Engineer: The target is ferrous iron transport protein A from an Omnitrophica bacterium.

Target sequence: MRFRFRGNPVKNTCDNILPLAKLKVGQKGVVAYLQTANRQRLQKIMAMGILPGKTITLLQKFPSYVFQVGLSQFAVDRELAEAIILQDVDRIN

Starting minibinder sequence: SLEAFQVAAFLRQLDGNKELTLQFVQAYMEFFESKDKEKRRRAREKMEELADELLASVKDERDKRLLEHFFEHIEELIEEREAEEQ

Structure prediction before any mutation:
């Protein structure tokens, strides 16, 4: 497969692959990769220990996104929560 | 680089060819870190070749779809970097 052509639409994610911002409160998933072109945002996410393979649980969506990684909880804005792509949503209970 | 680290960490989660994975990470680093335009051009071409080979090496259908989404993201990063360099 070549890299994406301009005329080809991005395929829809399946229900097991979602950004953190799209989870329901109480759902969990495993970090697949970090999807952002903003280098500062990428570095911030990684500095929080949010890396491929980590399990994240969404605790709150309003007024900010609150989630748990291991023993830590973080409150972040929507842009950061959209950058964290999760797999295996609700399959890791 | 932190960016290359997360690329390597993601690819290691997949049951793909390890040598192809290493080569992809190396080409990724060359494209995003080299100041030599010719080296970046060759690194982009290498990443494109390796992407096809990596997809072929991954057997699990979910991993394949995840890898496809990842490569779409990588392509967007490449296009943004090239637009910045005009």
């Amino acid at each position: 497969m070549r890299f994406r052509f301009r005329g080809n639409p991005v395929k829809n994610t399946c229900d097991n692959i979602l950004p953190l911002a799209k989870l329901k409160v109480g759902q969990k998933g495993v970090v697949a990769y970090l999807q952002t072109a903003n280098r500062q945002r990428l570095q911030k996410i990684m500095a929080m220990g949010i890396l491929p393979g980590k399990t994240i649980t969404l605790l709150q969506k309003f007024p900010s996104y609150v989630f748990q990684v291991g023993l830590s909880q973080f409150a972040v804005d929507r842009e950061l929560a959209e950058a964290i792509i999760l797999q295996d949503v609700d399959r890791i209970n | 680089s932190l960016e290359a680290f997360q690329v390597a960490a993601f690819l290691r989660q997949l049951d793909g060819n390890k040598e192809l994975t290493l080569q992809f990470v190396q080409a990724y680093m060359e494209f995003f870190e080299s100041k030599d335009k010719e080296k970046r051009r060759r690194a982009r071409e290498k990443m494109e070749e390796l992407a096809d080979e990596l997809l072929a090496s991954v057997k699990d259908e979910r991993d394949k779809r995840l890898l496809e989404h990842f490569f779409e993201h990588i392509e967007e990063l490449i296009e943004e970097r090239e637009a910045e360099e005009q």

Analyst: Every structure here, and every verdict on binding, is computed rather than measured.

Engineer: The first step puts aspartate in place of the binder's Glu72, leucine in place of His73 and valine in place of Glu75. Glu72 grazes the target's Val10, His73 rests on its Tyr33, Gln35 and Thr36, and Glu75 lies against its Phe3 and Arg4, hydrogen-bonding to the Arg4 backbone. Does this compromise predicted binding?

Analyst: Yes, severely, and no reliable complex emerges. Losing polar contacts may matter, but the three mutations can't be separated.

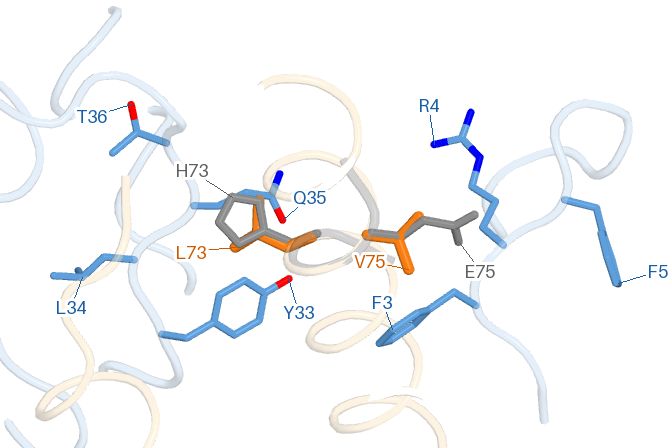
Leucine 73 and valine 75 overlaid on the earlier pose near the target's Phe3, Arg4 and Tyr33, with old side chains gray, new ones orange and target residues blue. Each close-up shows one of several predicted models, with close polar atoms joined by dashes; the text counts only contacts that most of the models share.

Engineer: Does a variant with only phenylalanine in place of His73 outperform the starting design?

Analyst: No, it is predicted to underperform badly, with no dependable placement. Phenylalanine keeps a flat ring but lacks histidine's nitrogens, though nothing shows that this is the cause.

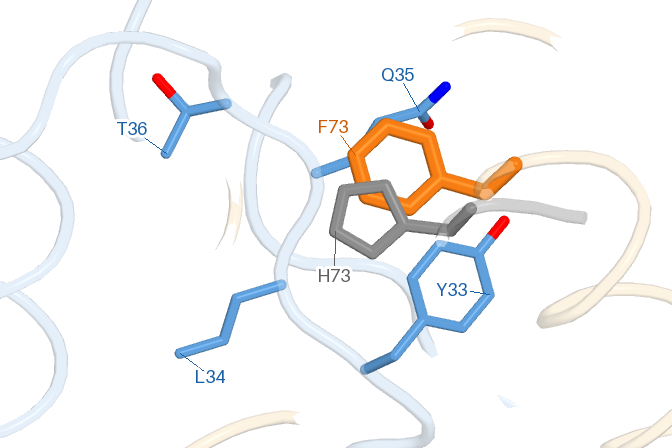
Phenylalanine 73 beside the target's Tyr33, Gln35 and Thr36.

Engineer: Consider tryptophan in place of Phe10, serine in place of Leu66 and aspartate in place of Glu76. Phe10 covers the target's Ala32, Tyr33 and Pro52, Leu66 meets its Ile17, Ala32, Tyr33 and Gln87, and Glu76 has no lasting contact. Is binding raised, lowered or preserved?

Analyst: Sharply lowered in the prediction, with the docking unresolved. A larger ring could crowd this largely nonpolar patch, or serine could leave it uncovered.

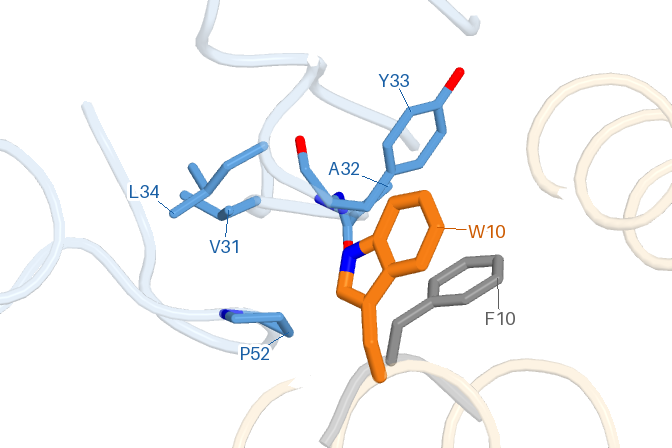
Tryptophan 10 overlaid on the earlier pose by the target's Ala32, Tyr33 and Pro52.

Engineer: Does alanine in place of Leu66, by itself, compromise binding?

Analyst: Yes, it is computed to be far worse, and the binder finds no convincing position. A methyl group is probably too short to reach the target's Ile17.

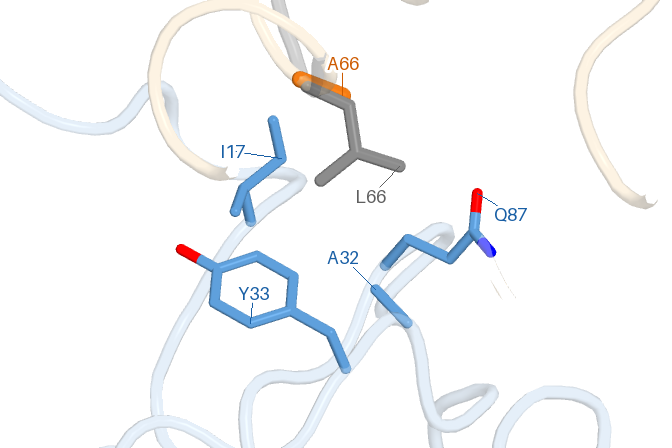
Alanine 66 facing the target's Ile17, Ala32, Tyr33 and Gln87.

Engineer: Next is histidine in place of Gln6, which in the binder's first helix hydrogen-bonds to the target's Leu34 backbone and leans on its Met46. Does this variant outperform the start?

Analyst: Yes, it is predicted to, and it becomes the best design so far. Histidine keeps the hydrogen bond while contacting the target's Tyr33, Leu34, Met46 and Pro52. A compact polar ring seems to satisfy both the backbone and its greasy surroundings.

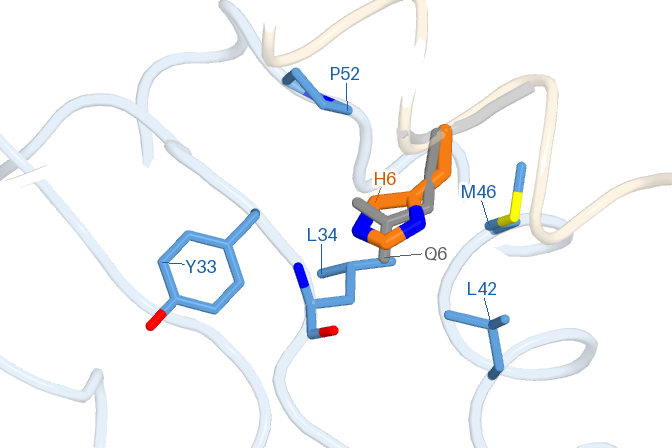
Histidine 6 among the target's Tyr33, Leu34, Met46 and Pro52.

Engineer: Consider alanine in place of Phe10, the ring over the target's Ala32, Tyr33 and Pro52. What happens to binding?

Analyst: The modelled binding falls steeply, leaving no trustworthy pose. The ring likely buries surface that alanine cannot cover.

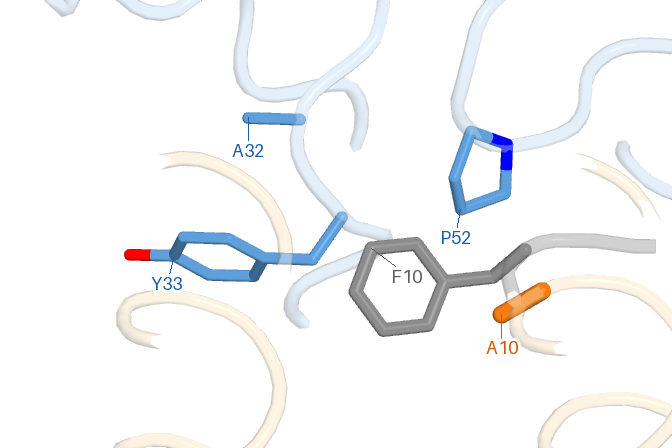
Alanine 10 opposite the target's Ala32, Tyr33 and Pro52.

Engineer: With His6 present, does phenylalanine in place of His73, against the target's Tyr33, Gln35 and Thr36, compromise binding?

Analyst: No, it roughly matches the best design so far in the prediction, and isn't carried forward. It touches the same residues, so histidine's nitrogens look dispensable here. Perhaps His6 steadies the complex enough to tolerate a mutation that was costly before.

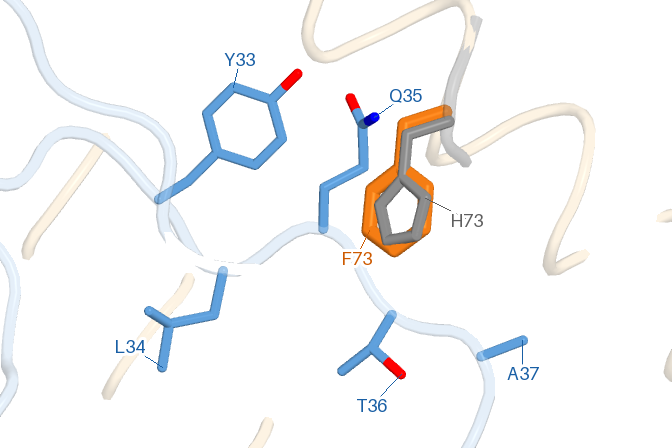
Phenylalanine 73 alongside the target's Tyr33, Gln35 and Thr36.

Engineer: Does threonine in place of Glu80, which only brushes the target's Ala37, outperform the best design so far?

Analyst: No, they are expected to perform alike, so Glu80 stays. Threonine makes no stable contact, suggesting a peripheral position. Elsewhere, the binder's Gln13 loses its hydrogen bond to the target's Val31, and the binder's Arg81 no longer sits near the like-charged Arg39.

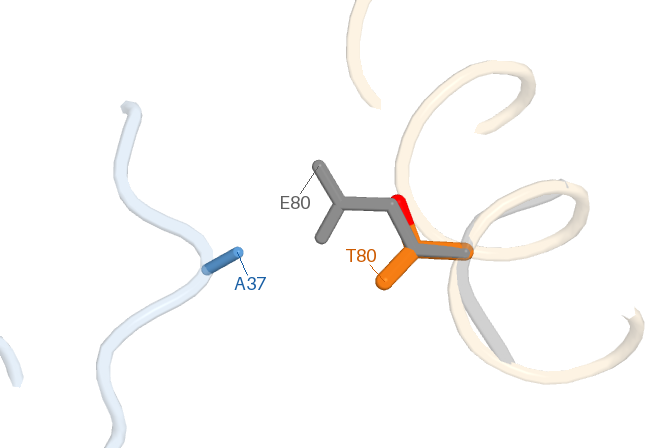
Threonine 80 near the target's Ala37.

Engineer: Consider lysine in place of Glu72, now skimming the target's Phe5, Gly7 and Val10. Does it raise, lower or preserve binding?

Analyst: It preserves predicted binding and isn't adopted. Lysine just grazes the target's Arg4. Since reversing the charge changes so little, neither charge appears especially useful here.

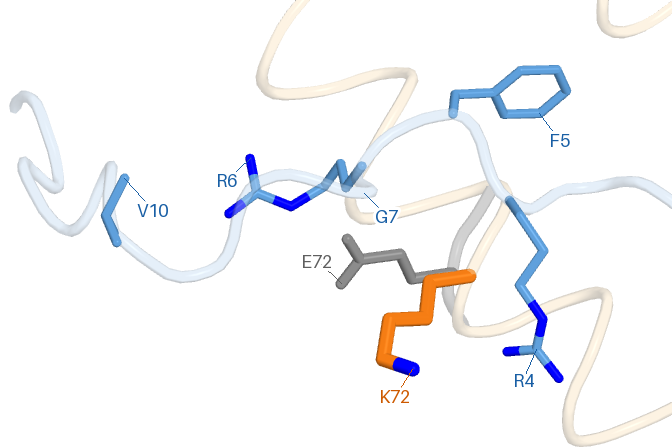
Lysine 72 by the target's loop from Arg4 to Val10.

Engineer: Now aspartate in place of Leu2, tryptophan in place of Gln13 and methionine in place of Glu80. Leu2 sits on the target's Gln43 and Met46, Gln13 touches its Pro52 and hydrogen-bonds to its Val31 backbone and Gln87, and Glu80 brushes its Ala37. Is binding compromised?

Analyst: Yes, heavily in the model, which can't place the binder with confidence. A charge against methionine or a bulky ring displacing hydrogen bonds could each be responsible.

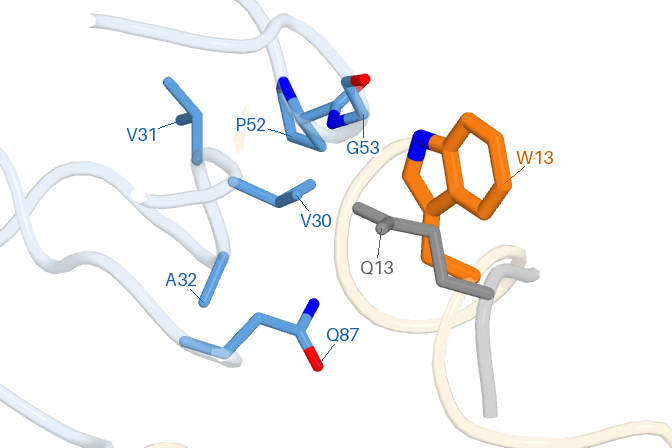
Tryptophan 13 overlaid on the earlier pose near the target's Val31, Pro52 and Gln87.

Engineer: Take tyrosine in place of the binder's Phe5, leucine in place of Gln13 and isoleucine in place of Phe70. Phe5 lightly touches the target's Met46 and Leu51, Gln13 makes those same hydrogen bonds, and Phe70 lies on the target's Tyr33. Does this outperform the best design so far?

Analyst: No, it is computed to fall far short, without a settled pose. Leucine can't make glutamine's side-chain hydrogen bonds, but the other mutations may contribute too.

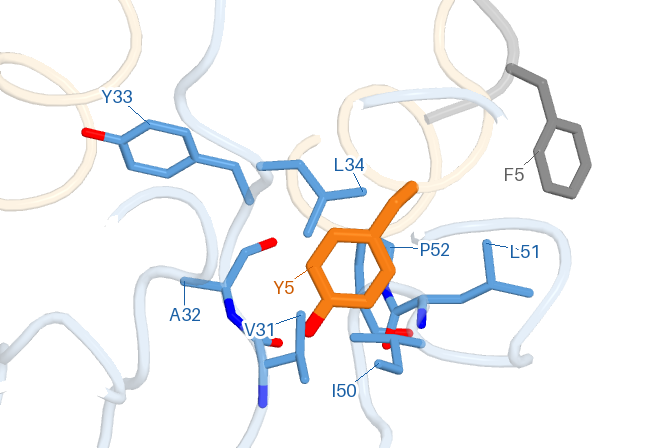
Tyrosine 5 overlaid on the earlier pose, with the target's Leu34, Leu51 and Pro52.

Engineer: Consider histidine in place of Leu66, which contacts the target's Ile17, Ala32 and Gln87. Which way does binding go?

Analyst: Far down in the prediction, and the complex is uncertain. Together with the alanine result, this suggests the site wants some aliphatic bulk, which a polar ring doesn't supply.

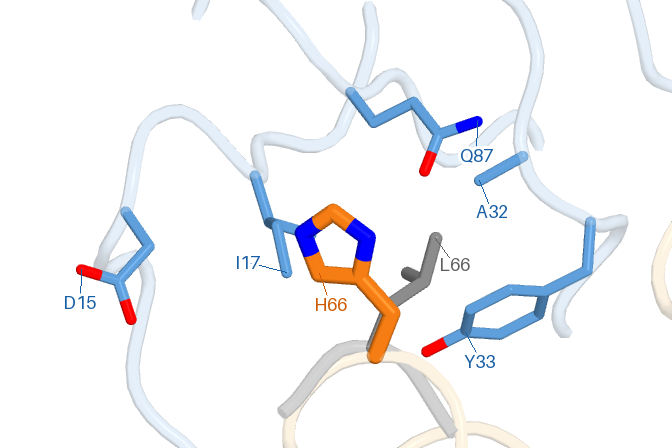
Histidine 66 near the target's Ile17, Ala32 and Gln87.

Engineer: Next come methionine in place of the binder's Phe5, proline in place of Ala51 and glutamate in place of Arg62. The first grazes the target's Met46 and Leu51, Ala51 meets the target's own Phe5, and Arg62 forms a salt bridge with its Asp88. Do they compromise binding?

Analyst: Yes, greatly by computation, with no credible arrangement. Proline could disrupt the binder's third helix and glutamate could repel Asp88, but neither is tested alone.

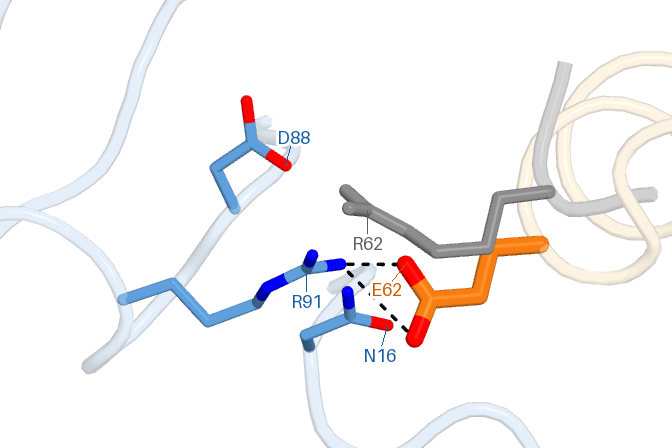
Glutamate 62 near the target's Asn16, Asp88 and Arg91.

Engineer: Does alanine in place of Glu72, with its faint contacts to the target's Phe5, Gly7 and Val10, outperform the best design so far?

Analyst: Yes, by a large predicted margin, and it is carried forward. Alanine nestles against the target's Asn8 and Pro9, and the binder's His69 gains a hydrogen bond to the Asn8 backbone. A small uncharged side chain may let this loop approach in a way that glutamate and lysine don't.

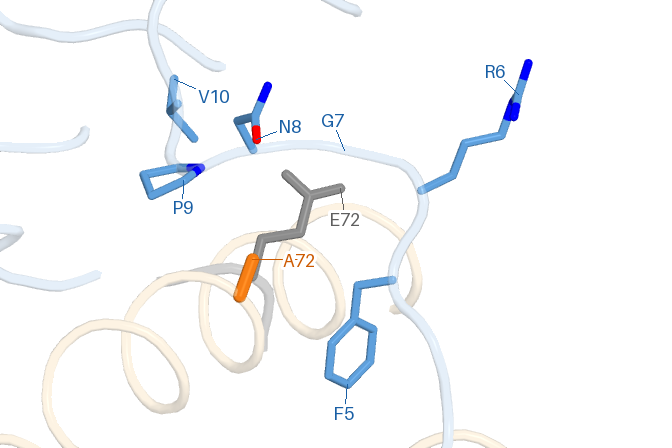
Alanine 72 by the target's loop containing Asn8 and Pro9.

Engineer: Consider isoleucine in place of Phe70, tryptophan in place of Glu75 and valine in place of Glu80. Phe70 rests on the target's Tyr33, Glu75 now forms a salt bridge with its Arg2, and Glu80 skims its Ala37. Is binding raised, lowered or preserved?

Analyst: Drastically lowered in the model, with no clear binding mode. Lost aromatic packing or crowding by tryptophan is plausible, though neither is isolated.

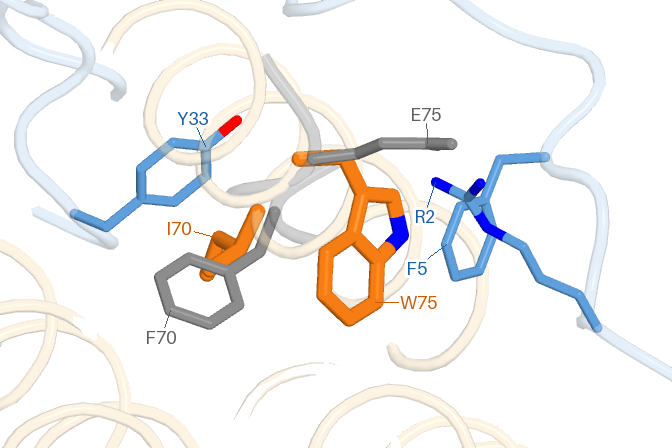
Tryptophan 75 and isoleucine 70 overlaid on the earlier pose with the target's Arg2, Phe5 and Tyr33.

Engineer: Now leucine in place of Ala9, valine in place of Leu66 and glycine in place of Glu75. Ala9 touches the target's Pro52, Leu66 its Ile17, Ala32, Tyr33 and Gln87, and Glu75 pairs with its Arg2. Does this compromise binding?

Analyst: No, it's a predicted improvement, and all three are kept. Leucine reaches the target's Leu51 as well as Pro52, valine retains only Ile17, and glycine grazes the target's Phe5, which the binder's Phe24 now contacts. The binder's Gln13 gains contact with the target's Gly53, while His69 loses its bond to Asn8 and His6 its contact with Tyr33. Added nonpolar packing may outweigh the losses, but no single mutation can take the credit. The Arg2 salt bridge is evidently expendable in this combination.

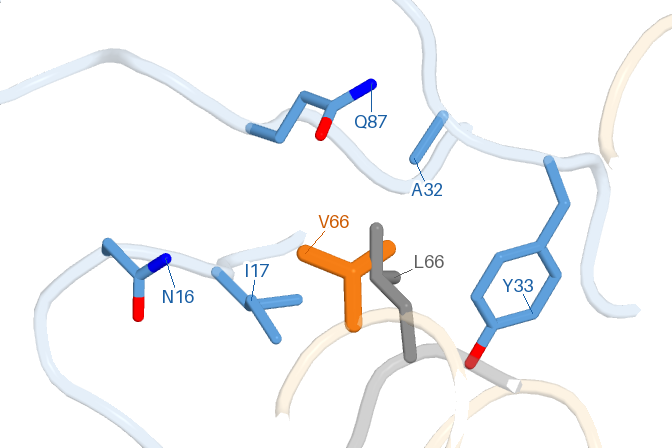
Valine 66 facing the target's Ile17, Ala32, Tyr33 and Gln87.

Engineer: The binder's Gln13 now hydrogen-bonds to the target's Gln87 and the backbone of its Val31, Ala32 and Gly53. Does valine in place of Gln13 outperform the best design so far?

Analyst: No, it is expected to do much worse, and yields no reliable pose. This single mutation points to the importance of glutamine's amide, which both donates and accepts hydrogen bonds. The earlier tryptophan and leucine variants fit that reading.

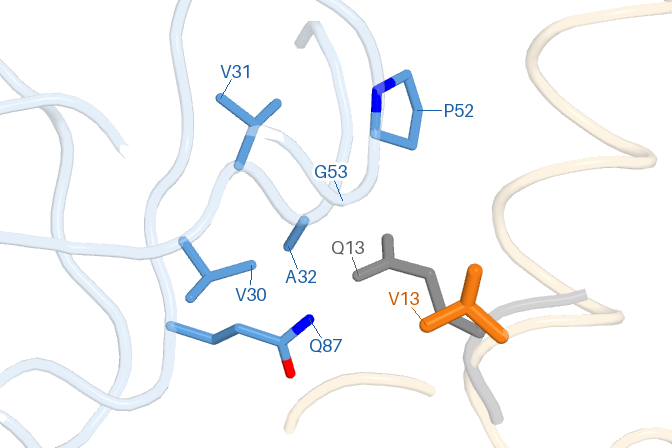
Valine 13 overlaid on the earlier pose near the target's Val31, Ala32, Gly53 and Gln87.

Engineer: Consider tryptophan in place of His6, which bonds to the target's Leu34 backbone and touches its Leu42, Met46 and Pro52. What does that do to binding?

Analyst: It lowers predicted binding greatly. Tryptophan reaches further, to the target's Val31, Ile45, Ile50 and Leu51, but the Leu34 hydrogen bond disappears. The binder's Gln13 also loses its bond to Val31, and Glu3 and Leu9 give up contacts. The larger ring probably unsettles its neighbours, so touching more residues doesn't pay.

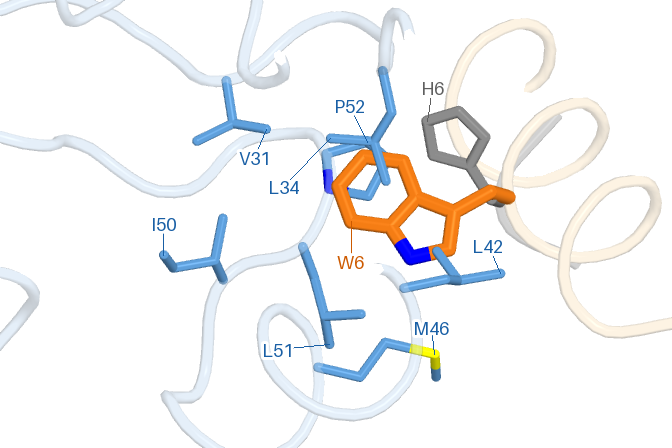
Tryptophan 6 among the target's Leu34, Leu42, Met46 and Ile50.

Engineer: Does alanine in place of Ile78, which lies against the target's Phe5, compromise binding?

Analyst: No, the prediction is about level, and Ile78 stays. Alanine makes no lasting contact. The binder's Asp52 gains a salt bridge with the target's Arg2, while its Glu48 lets go of the target's Arg4 and Phe5. That flexible-looking end of the target may simply rearrange.

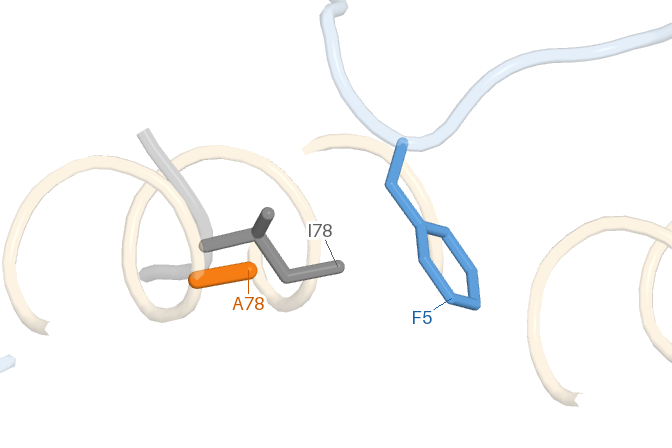
Alanine 78 near the target's Phe5.

Engineer: Which design is best overall?

Analyst: The one carrying His6, Leu9, Val66, Ala72 and Gly75, which has a confidently modelled interface and is predicted to bind far better than the start.

Final sequence: SLEAFHVALFLRQLDGNKELTLQFVQAYMEFFESKDKEKRRRAREKMEELADELLASVKDERDKRVLEHFFAHIGELIEEREAEEQ

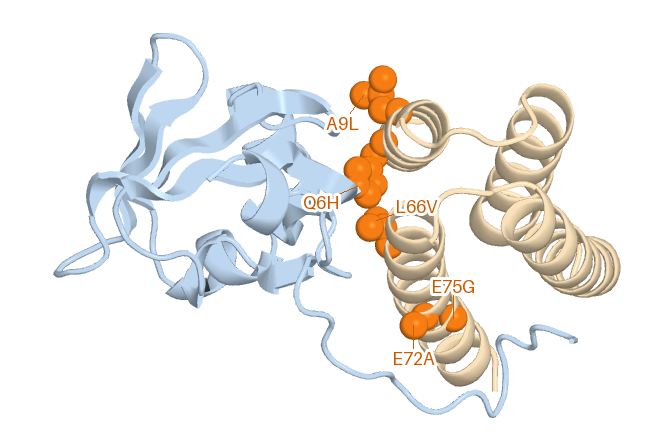
The final complex, target pale blue and binder pale orange, with side chains that differ from the start as orange spheres.

Engineer: What does this target want from a binder?

Analyst: The predictions favor a first helix that combines nonpolar packing with hydrogen bonds to the target's backbone. That means histidine at binder position 6 for the target's Leu34, phenylalanine at 10 over its Ala32, Tyr33 and Pro52, and glutamine at 13 for its Val31, Ala32, Gly53 and Gln87.

On the fourth helix, they favor a branched aliphatic residue at 66 against the target's Ile17, a small uncharged one at 72, and a ring at 73, where histidine is the safer choice. Leu9 and Gly75 are supported only together with Val66, and Phe70 is never changed alone. Positions 78 and 80 look more forgiving.

The predictions argue against tryptophan at 6, stripping the ring from 10, a nonpolar residue at 13, and alanine or histidine at 66.